# Designing a nanobody against HUB1

The target is the ubiquitin-like modifier HUB1 from Saccharomycetales.

Target sequence: MIEVLVNDRLGKKIRVKCLEDDTVGDFKKVLSVQLGMQPSKIVLQKGGSVLKDHITLYDYEVHDNTNLELYYS

Starting nanobody, numbered sequentially along the chain: EVQLVESGGGVVQPGGSLRLSCAASGFTLDDYYLYWYRQAAGIERELIAAIMRGGRIGYVDSVKGRFTISRDNSENTMYLQMNSLRAEDTGLYYCATLSRRRPGDRTSYWGQGTLVTVSS

Structure prediction before any mutation:
């Protein structure tokens, strides 16, 4: 179990508990219910790169206390 | 055999309540991510509520304050209590799970859906 930090463009920081082998898509489901939104309405980036839904957090080198950027679509 | 079976759907007037059940067989819910989705005719299926590992619960804004997700591990069943129902809540309601029992386990199970109709 790891905790990932998600920052939006409005300065909000959201902490999400997850597993490293979760896909980005599964992570988005968890994040979206914390935000009250649909997963299809959010986009995640790491280091300026858009994260693809089918790839795992581990494969993007997302670990405990890693920061991700949240954008709304 | 693994199954999720929804029940409790029906016809109800606006302002009414329904309680949906999602009974699991062939596996246990206690280590799974648990979701409710709904789908109205002609639109995409939408996520409405979740129980996440560790027991955290979340709702999309359109149902927050009106719907309550819960589970009863002794009955291996998840529930959705729907109050203050509106016409826009009409749709086919699905439960879904994602297995997280061990690393690499991504087994996802879906029910067949139970129909909720909110009309006068």
């Amino acid at each position: 179990m790891i905790e990932v930090l998600v920052n939006d463009r409005l300065g909000k920081k959201i902490r999400v508990k997850c597993l490293e082998d979760d896909t980005v898509g599964d992570f988005k489901k968890v994040l979206s219910v914390q935000l009250g939104m649909q997963p299809s309405k959010i986009v995640l980036q790491k280091g300026g790169s858009v994260l693809k839904d089918h790839i795992t957090l581990y494969d993007y080198e997302v670990h405990d206390n890693t920061n991700l950027e949240l954008y709304y679509s | 055999e693994v199954q999720l079976v929804e029940s409790g759907g029906g016809v109800v007037q606006p302002g009414g309540s329904l309680r949906l059940s999602c009974a699991a067989s062939g596996f246990t819910l206690d280590d799974y991510y648990l979701y409710w989705y709904r789908q109205a005719a002609g639109i995409e299926r939408e996520l409405i509520a979740a129980i996440m590992r560790g027991g955290r619960i979340g709702y999309v804004d359109s149902v927050k304050g009106r719907f309550t997700i819960s589970r009863d591990n002794s009955e291996n069943t998840m529930y959705l209590q729907m109050n203050s129902l509106r016409a826009e809540d009409t749709g086919l309601y699905y439960c879904a799970t994602l297995s997280r029992r061990r690393p690499g386990d991504r087994t996802s199970y879906w029910g067949q859906g139970t129909l909720v109709t909110v009309s006068s």

Every structure and binding outcome here is computed, and none has been measured.

## Tyr35Arg and Tyr59Phe

Does the mutant carrying Tyr35Arg and Tyr59Phe improve predicted binding to HUB1?

Result: No, it is a large predicted regression, and the starting design remains the running best.

In that design, binder Tyr35 in CDR1 rests against target Lys29, while binder Tyr59 in CDR2 only grazes target Val33 and Gly36. The mutant cannot be placed reliably on HUB1. An arginine beside a lysine could cause repulsion, but the two changes arrive together, so neither can take the blame alone.

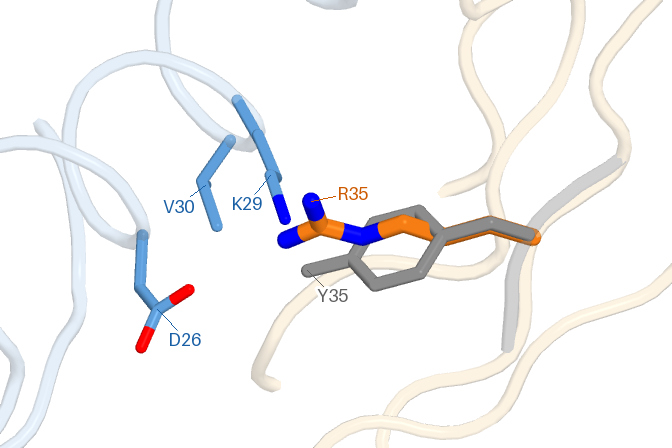
Tyr35Arg laid onto the earlier pose beside target Asp26, Lys29 and Val30, with the old side chain gray, the new one orange and target residues blue. Only one of the repeated predictions is pictured each time, with dashes for its possible hydrogen bonds; the text follows the consensus of the predictions, so the two can differ.

## Arg53Leu and Arg100Ile

How should the mutant with Arg53Leu and Arg100Ile rank against the running best?

Result: Far above it in predicted binding. Both changes carry forward.

In CDR2, binder Arg53 touches only target Met1, whereas leucine lies against Met1, Lys17, Cys18 and Leu19. In CDR3, binder position 100 trades salt bridges with target Asp21 and Asp22 for contact with Leu19, and binder Arg106 picks up salt bridges to both acids. The pair plausibly covers a nonpolar patch while preserving charge pairing, though each change's share is unknown.

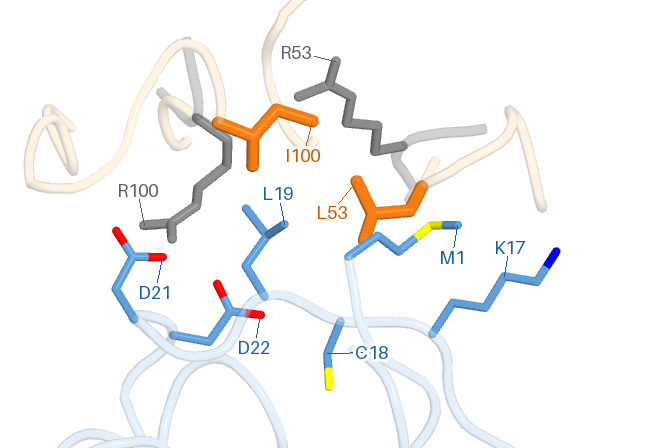
Arg53Leu and Arg100Ile with target Met1, Lys17, Cys18, Leu19, Asp21 and Asp22.

## Ile100Leu

Would Ile100Leu be expected to bind more weakly than the running best, or more strongly?

Result: More weakly, the prediction says, so isoleucine stays.

Either side chain at this CDR3 position meets target Leu19, but in the mutant binder Arg106 no longer rests on target Asp22. Isoleucine branches closer to the backbone than leucine, and that shape may position the loop better.

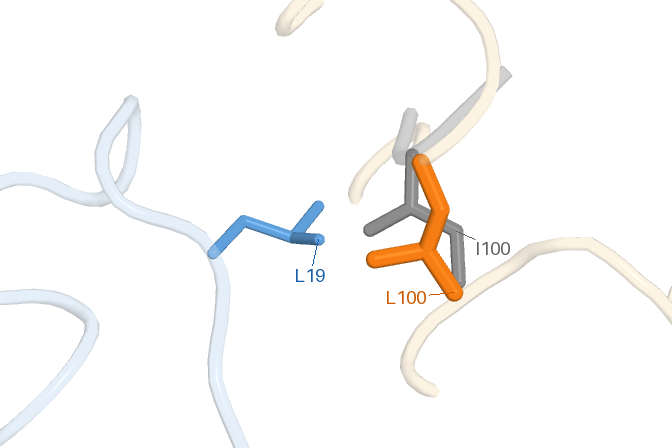
Ile100Leu beside target Leu19.

## Tyr59Glu

How does Tyr59Glu affect this binder compared with the running best?

Result: The mutant is predicted to underperform, and tyrosine is kept.

Both residues merely brush target Val33 and Gly36 from CDR2. Elsewhere, binder Met52 gains contact with target Gln34, while binder Arg106 loses its salt bridge to target Asp21 and its packing against Asp22. The contacts at position 59 itself do not explain the decline.

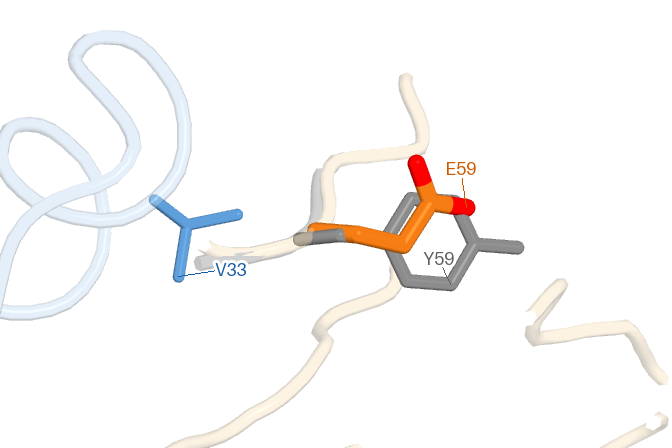
Tyr59Glu beside target Val33.

## Arg101Ser

Could Arg101Ser boost the binder's predicted affinity?

Result: No, computed binding stays about level, and the change is not adopted.

Neither arginine nor serine at this CDR3 position keeps a lasting contact with HUB1. Although nearby binder residues engage target acids, this particular positive charge appears dispensable.

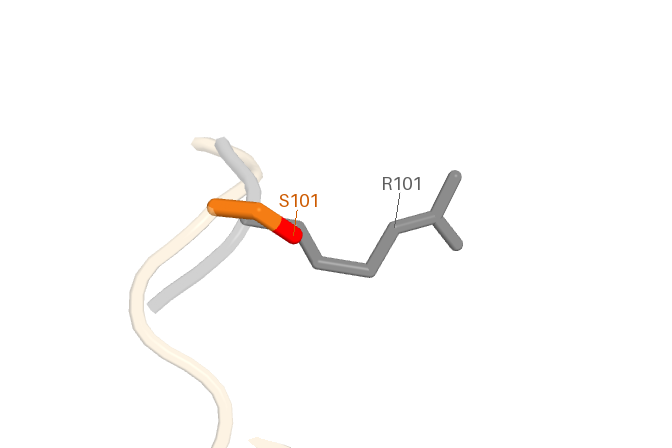
Arg101Ser, with no target residue close enough to be drawn.

## Met52Leu

Is Met52Leu an improvement in modelled binding?

Result: Yes, it is a predicted improvement and becomes the running best.

Binder Met52 in CDR2 lies against target Val30 and Val33, while leucine lies against Val30 and Gln34. Hydrogen bonds also appear from binder Arg56 to target Gln34, and between the backbones of binder Tyr59 and target Val33. The shorter, less flexible leucine may let CDR2 settle more snugly against this target helix.

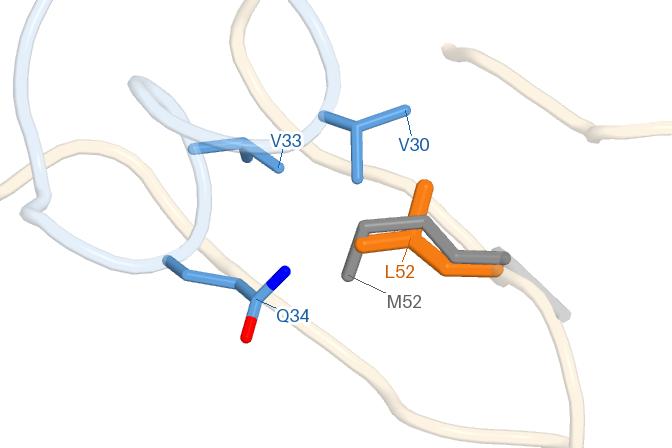
Met52Leu with target Val30, Val33 and Gln34.

## Pro103Arg

Where should Pro103Arg rank against the running best?

Result: About level in predicted binding, so proline remains.

Binder Pro103 in CDR3 scarcely reaches target Asp21. Arginine sits against that residue and forms a backbone hydrogen bond with it. However, binder Gly104 loses its own backbone bond to target Asp21, binder Tyr59 loses its bond to target Val33, and binder Arg106 stops packing against target Asp22. The gains and losses seem to cancel.

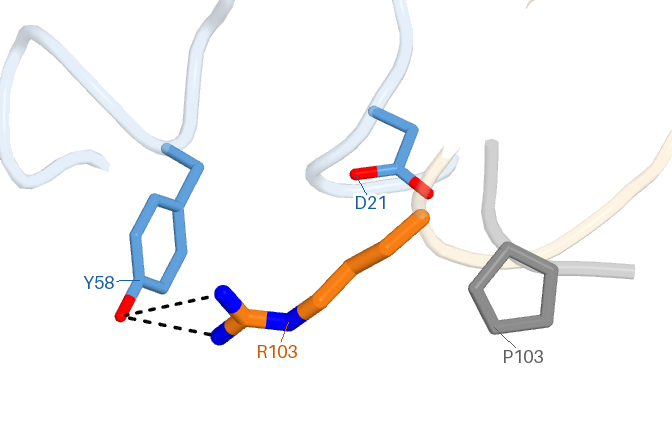
Pro103Arg with target Asp21 and Tyr58.

## Gly58Leu and Ile100Phe

Would Gly58Leu together with Ile100Phe make predicted binding weaker or stronger?

Result: Much weaker, by prediction. Neither change is kept.

In the running best, binder Gly58 in CDR2 skims target Val33, and binder Ile100 in CDR3 contacts target Leu19. No dependable bound arrangement emerges for the mutant. Both changes add bulk, so crowding is a reasonable guess, but this mutant cannot tell us at which site.

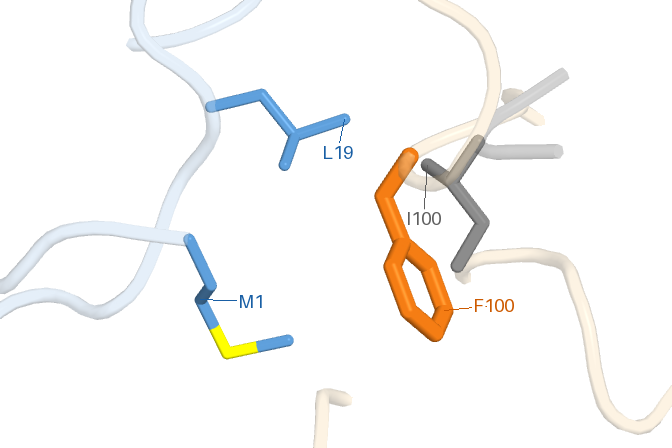
Ile100Phe with target Met1 and Leu19.

## Leu98Asn

How does the binder fare with Leu98Asn?

Result: It is expected to underperform the running best, which keeps leucine.

Binder Leu98 in CDR3 leans on Asp26 in the target helix, which asparagine hardly touches. Hydrogen bonds from binder Arg56, Tyr59 and Gly104 to target Gln34, Val33 and Asp21, respectively, also disappear. Leucine's nonpolar shape may help seat the binder, even though its immediate neighbour is charged.

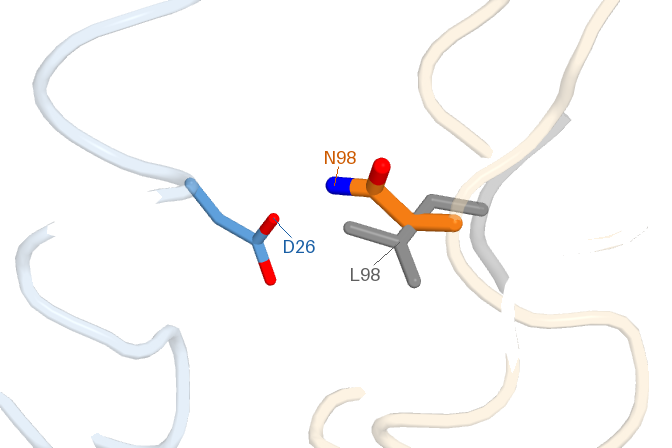
Leu98Asn beside target Asp26.

## Arg56Gln

Could Arg56Gln raise the computed affinity for HUB1?

Result: No, predicted binding is roughly unchanged, and arginine stays.

Binder Arg56 in CDR2 rests against target Gln34 and hydrogen-bonds to it, whereas glutamine makes only glancing contact. That bond apparently adds little, perhaps because water can satisfy the same polar groups.

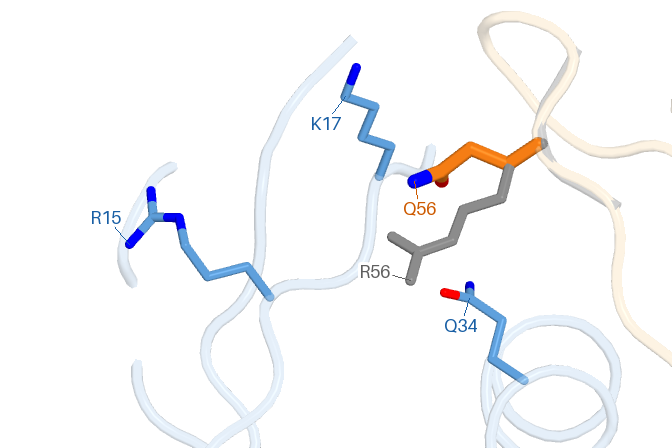
Arg56Gln with target Arg15, Lys17 and Gln34.

## Arg106Tyr

Does Arg106Tyr improve predicted binding?

Result: No, the computed regression is large, and the running best stands.

At this stage, binder Arg106 in CDR3 lies against target Asp22 and forms salt bridges with Asp22 and Asp26. With tyrosine, the prediction finds no trustworthy placement for the binder. A neutral, rigid ring probably cannot replace a flexible positive side chain among these acids.

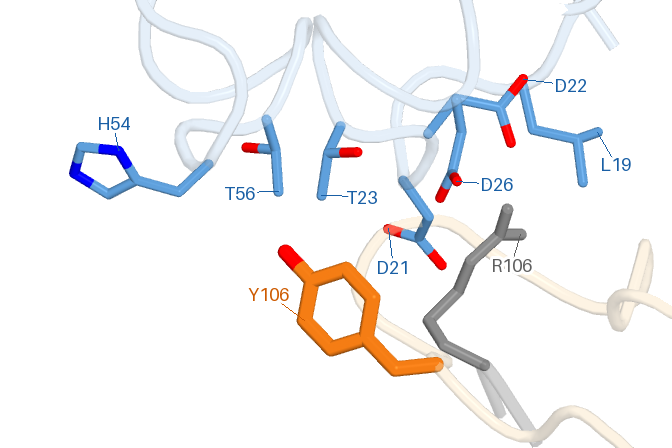
Arg106Tyr laid onto the earlier pose, with target residues including Asp21, Asp22, Thr23 and Asp26.

## Gly54Glu

How should Gly54Glu be ranked against the running best?

Result: Above it in predicted binding, and the change carries forward.

Binder Gly54 in CDR2 has no persistent target contact. Glutamate reaches target Met1 and Lys17 and forms a salt bridge with the lysine. Binder Arg56 leaves target Gln34 and ends up near the like charge of Lys17, and binder Arg106 loses its packing against target Asp22. The new charge pair and added contact seem to outweigh those costs.

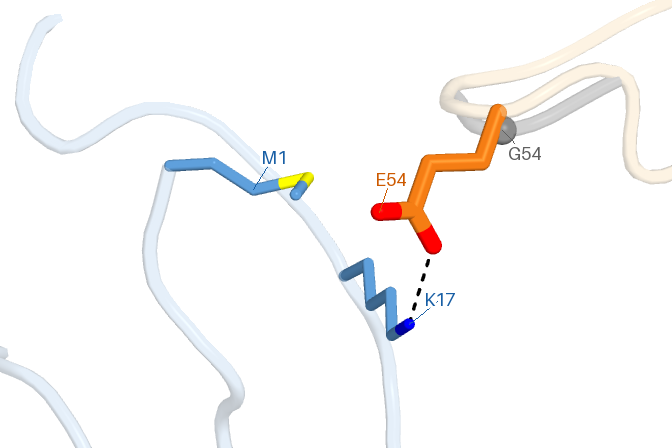
Gly54Glu with target Met1 and Lys17.

## Gly58Arg

Should we expect Gly58Arg to bind more weakly than the running best, or more strongly?

Result: Far more weakly, as modelled. Glycine is retained.

Binder Gly58 in CDR2 only just touches target Val33, and the arginine mutant yields no reliable complex. There may be no room for a large side chain against the target helix. This also fits the earlier mutant containing Gly58Leu, although it does not show that Ile100Phe is harmless.

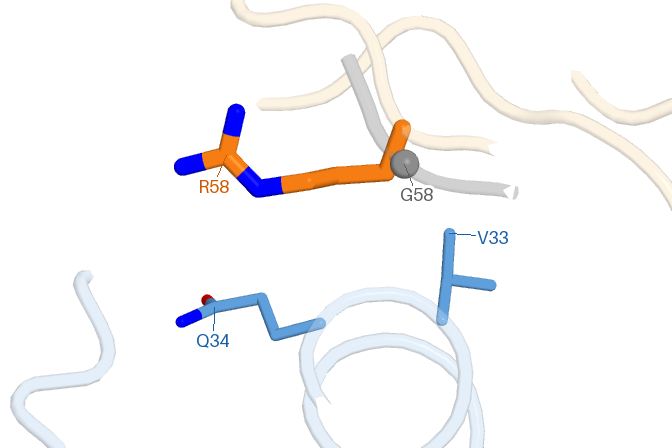
Gly58Arg with target Val33 and Gln34.

## Tyr33Asn and Ile100Ala

What do Tyr33Asn and Ile100Ala together do to this binder?

Result: It is predicted to fall far short of the running best, and both changes are dropped.

Binder Tyr33 in CDR1 hydrogen-bonds to target Asp22 and lies against Asp22 and Val30, while asparagine only grazes Val30. In CDR3, alanine scarcely reaches target Leu19, which isoleucine covers. Binder Tyr37 and Leu47 also lose target Lys29, and binder Leu52 loses target Val33, despite new contacts from binder Arg56, Val60 and Leu98. Shrinking both side chains probably leaves gaps, but their effects cannot be separated.

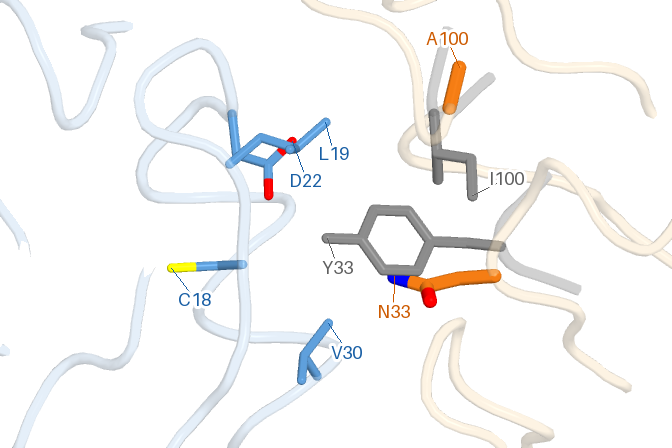
Tyr33Asn and Ile100Ala with target Cys18, Leu19, Asp22 and Val30.

## Leu98His

Could Leu98His boost predicted affinity?

Result: No, it reduces computed binding, so leucine stays.

Histidine replaces this CDR3 leucine's packing against target Asp26 with a hydrogen bond. Meanwhile, hydrogen bonds from binder Tyr37 to target Lys29 and from binder Tyr59 to target Val33 are lost. As with asparagine, a polar replacement seems to seat the binder less well, even when it finds a partner.

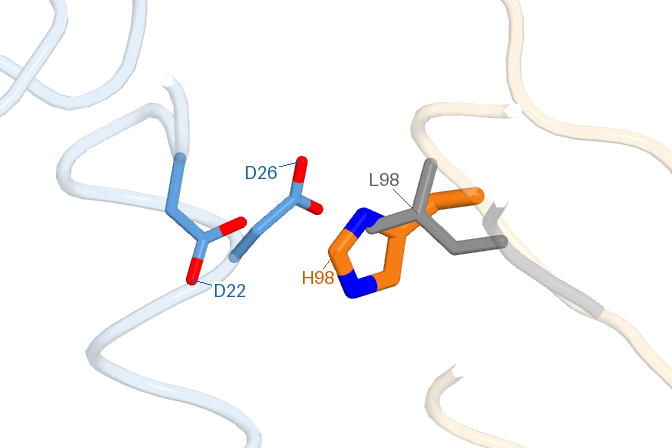
Leu98His with target Asp22 and Asp26.

## Glu54Arg

Does Glu54Arg represent an improvement in modelled binding?

Result: No, it is a large predicted regression, and glutamate is kept.

Arginine in this CDR2 position still touches target Met1 but loses glutamate's packing and salt bridge with target Lys17. The binder shifts, separating its Tyr37 from target Lys29 and its Leu52 from target Gln34. With glutamate ranking above both glycine and arginine, charge pairing with target Lys17 is the likely explanation.

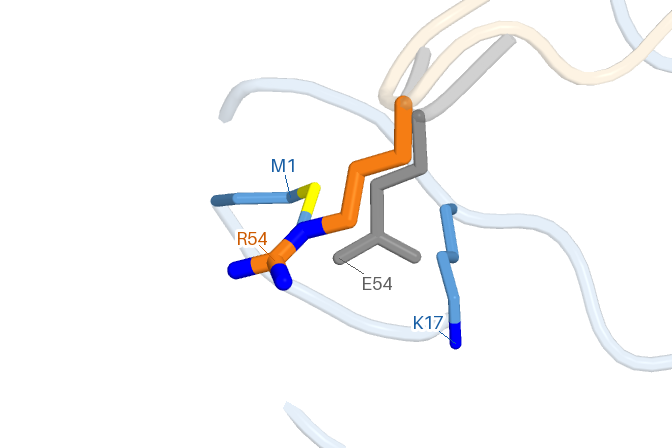
Glu54Arg with target Met1 and Lys17.

## What HUB1 wants from a binder

The overall best design carries Met52Leu, Arg53Leu, Gly54Glu and Arg100Ile, and its predicted binding is far better than the starting design's.

Final sequence: EVQLVESGGGVVQPGGSLRLSCAASGFTLDDYYLYWYRQAAGIERELIAAILLEGRIGYVDSVKGRFTISRDNSENTMYLQMNSLRAEDTGLYYCATLSIRRPGDRTSYWGQGTLVTVSS

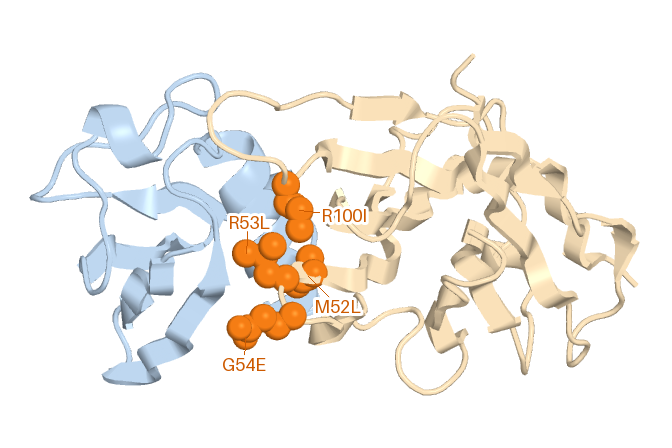
The whole final complex, with the target pale blue, the binder pale orange and side chains that differ from the start as orange spheres.

The predictions favor nonpolar cover around target Leu19, supplied by binder Leu53 and Ile100, with isoleucine preferred to leucine at 100. Beside that patch, they favor a negative side chain at binder position 54 to meet target Lys17. Target Asp21 and Asp22 suit positive partners: in the final model, binder Arg102 forms salt bridges with both, and binder Arg106 bonds to the Asp21 backbone.

Along the target helix from Asp26 to Gln34, the predictions favor leucines at binder positions 52 and 98 and glycine at 58. Binder Tyr33, Tyr35, Tyr37, Leu47, Ala50 and the Tyr59 backbone also line this surface. Binder positions 56, 101 and 103 tolerate the changes tried, without predicted gain.

On the binder, the predictions argue against bulk at 58, positive charge at 54, polar residues at 98, glutamate at 59 and tyrosine at 106, as well as shrinking 33 and 100 together or combining Tyr35Arg with Tyr59Phe.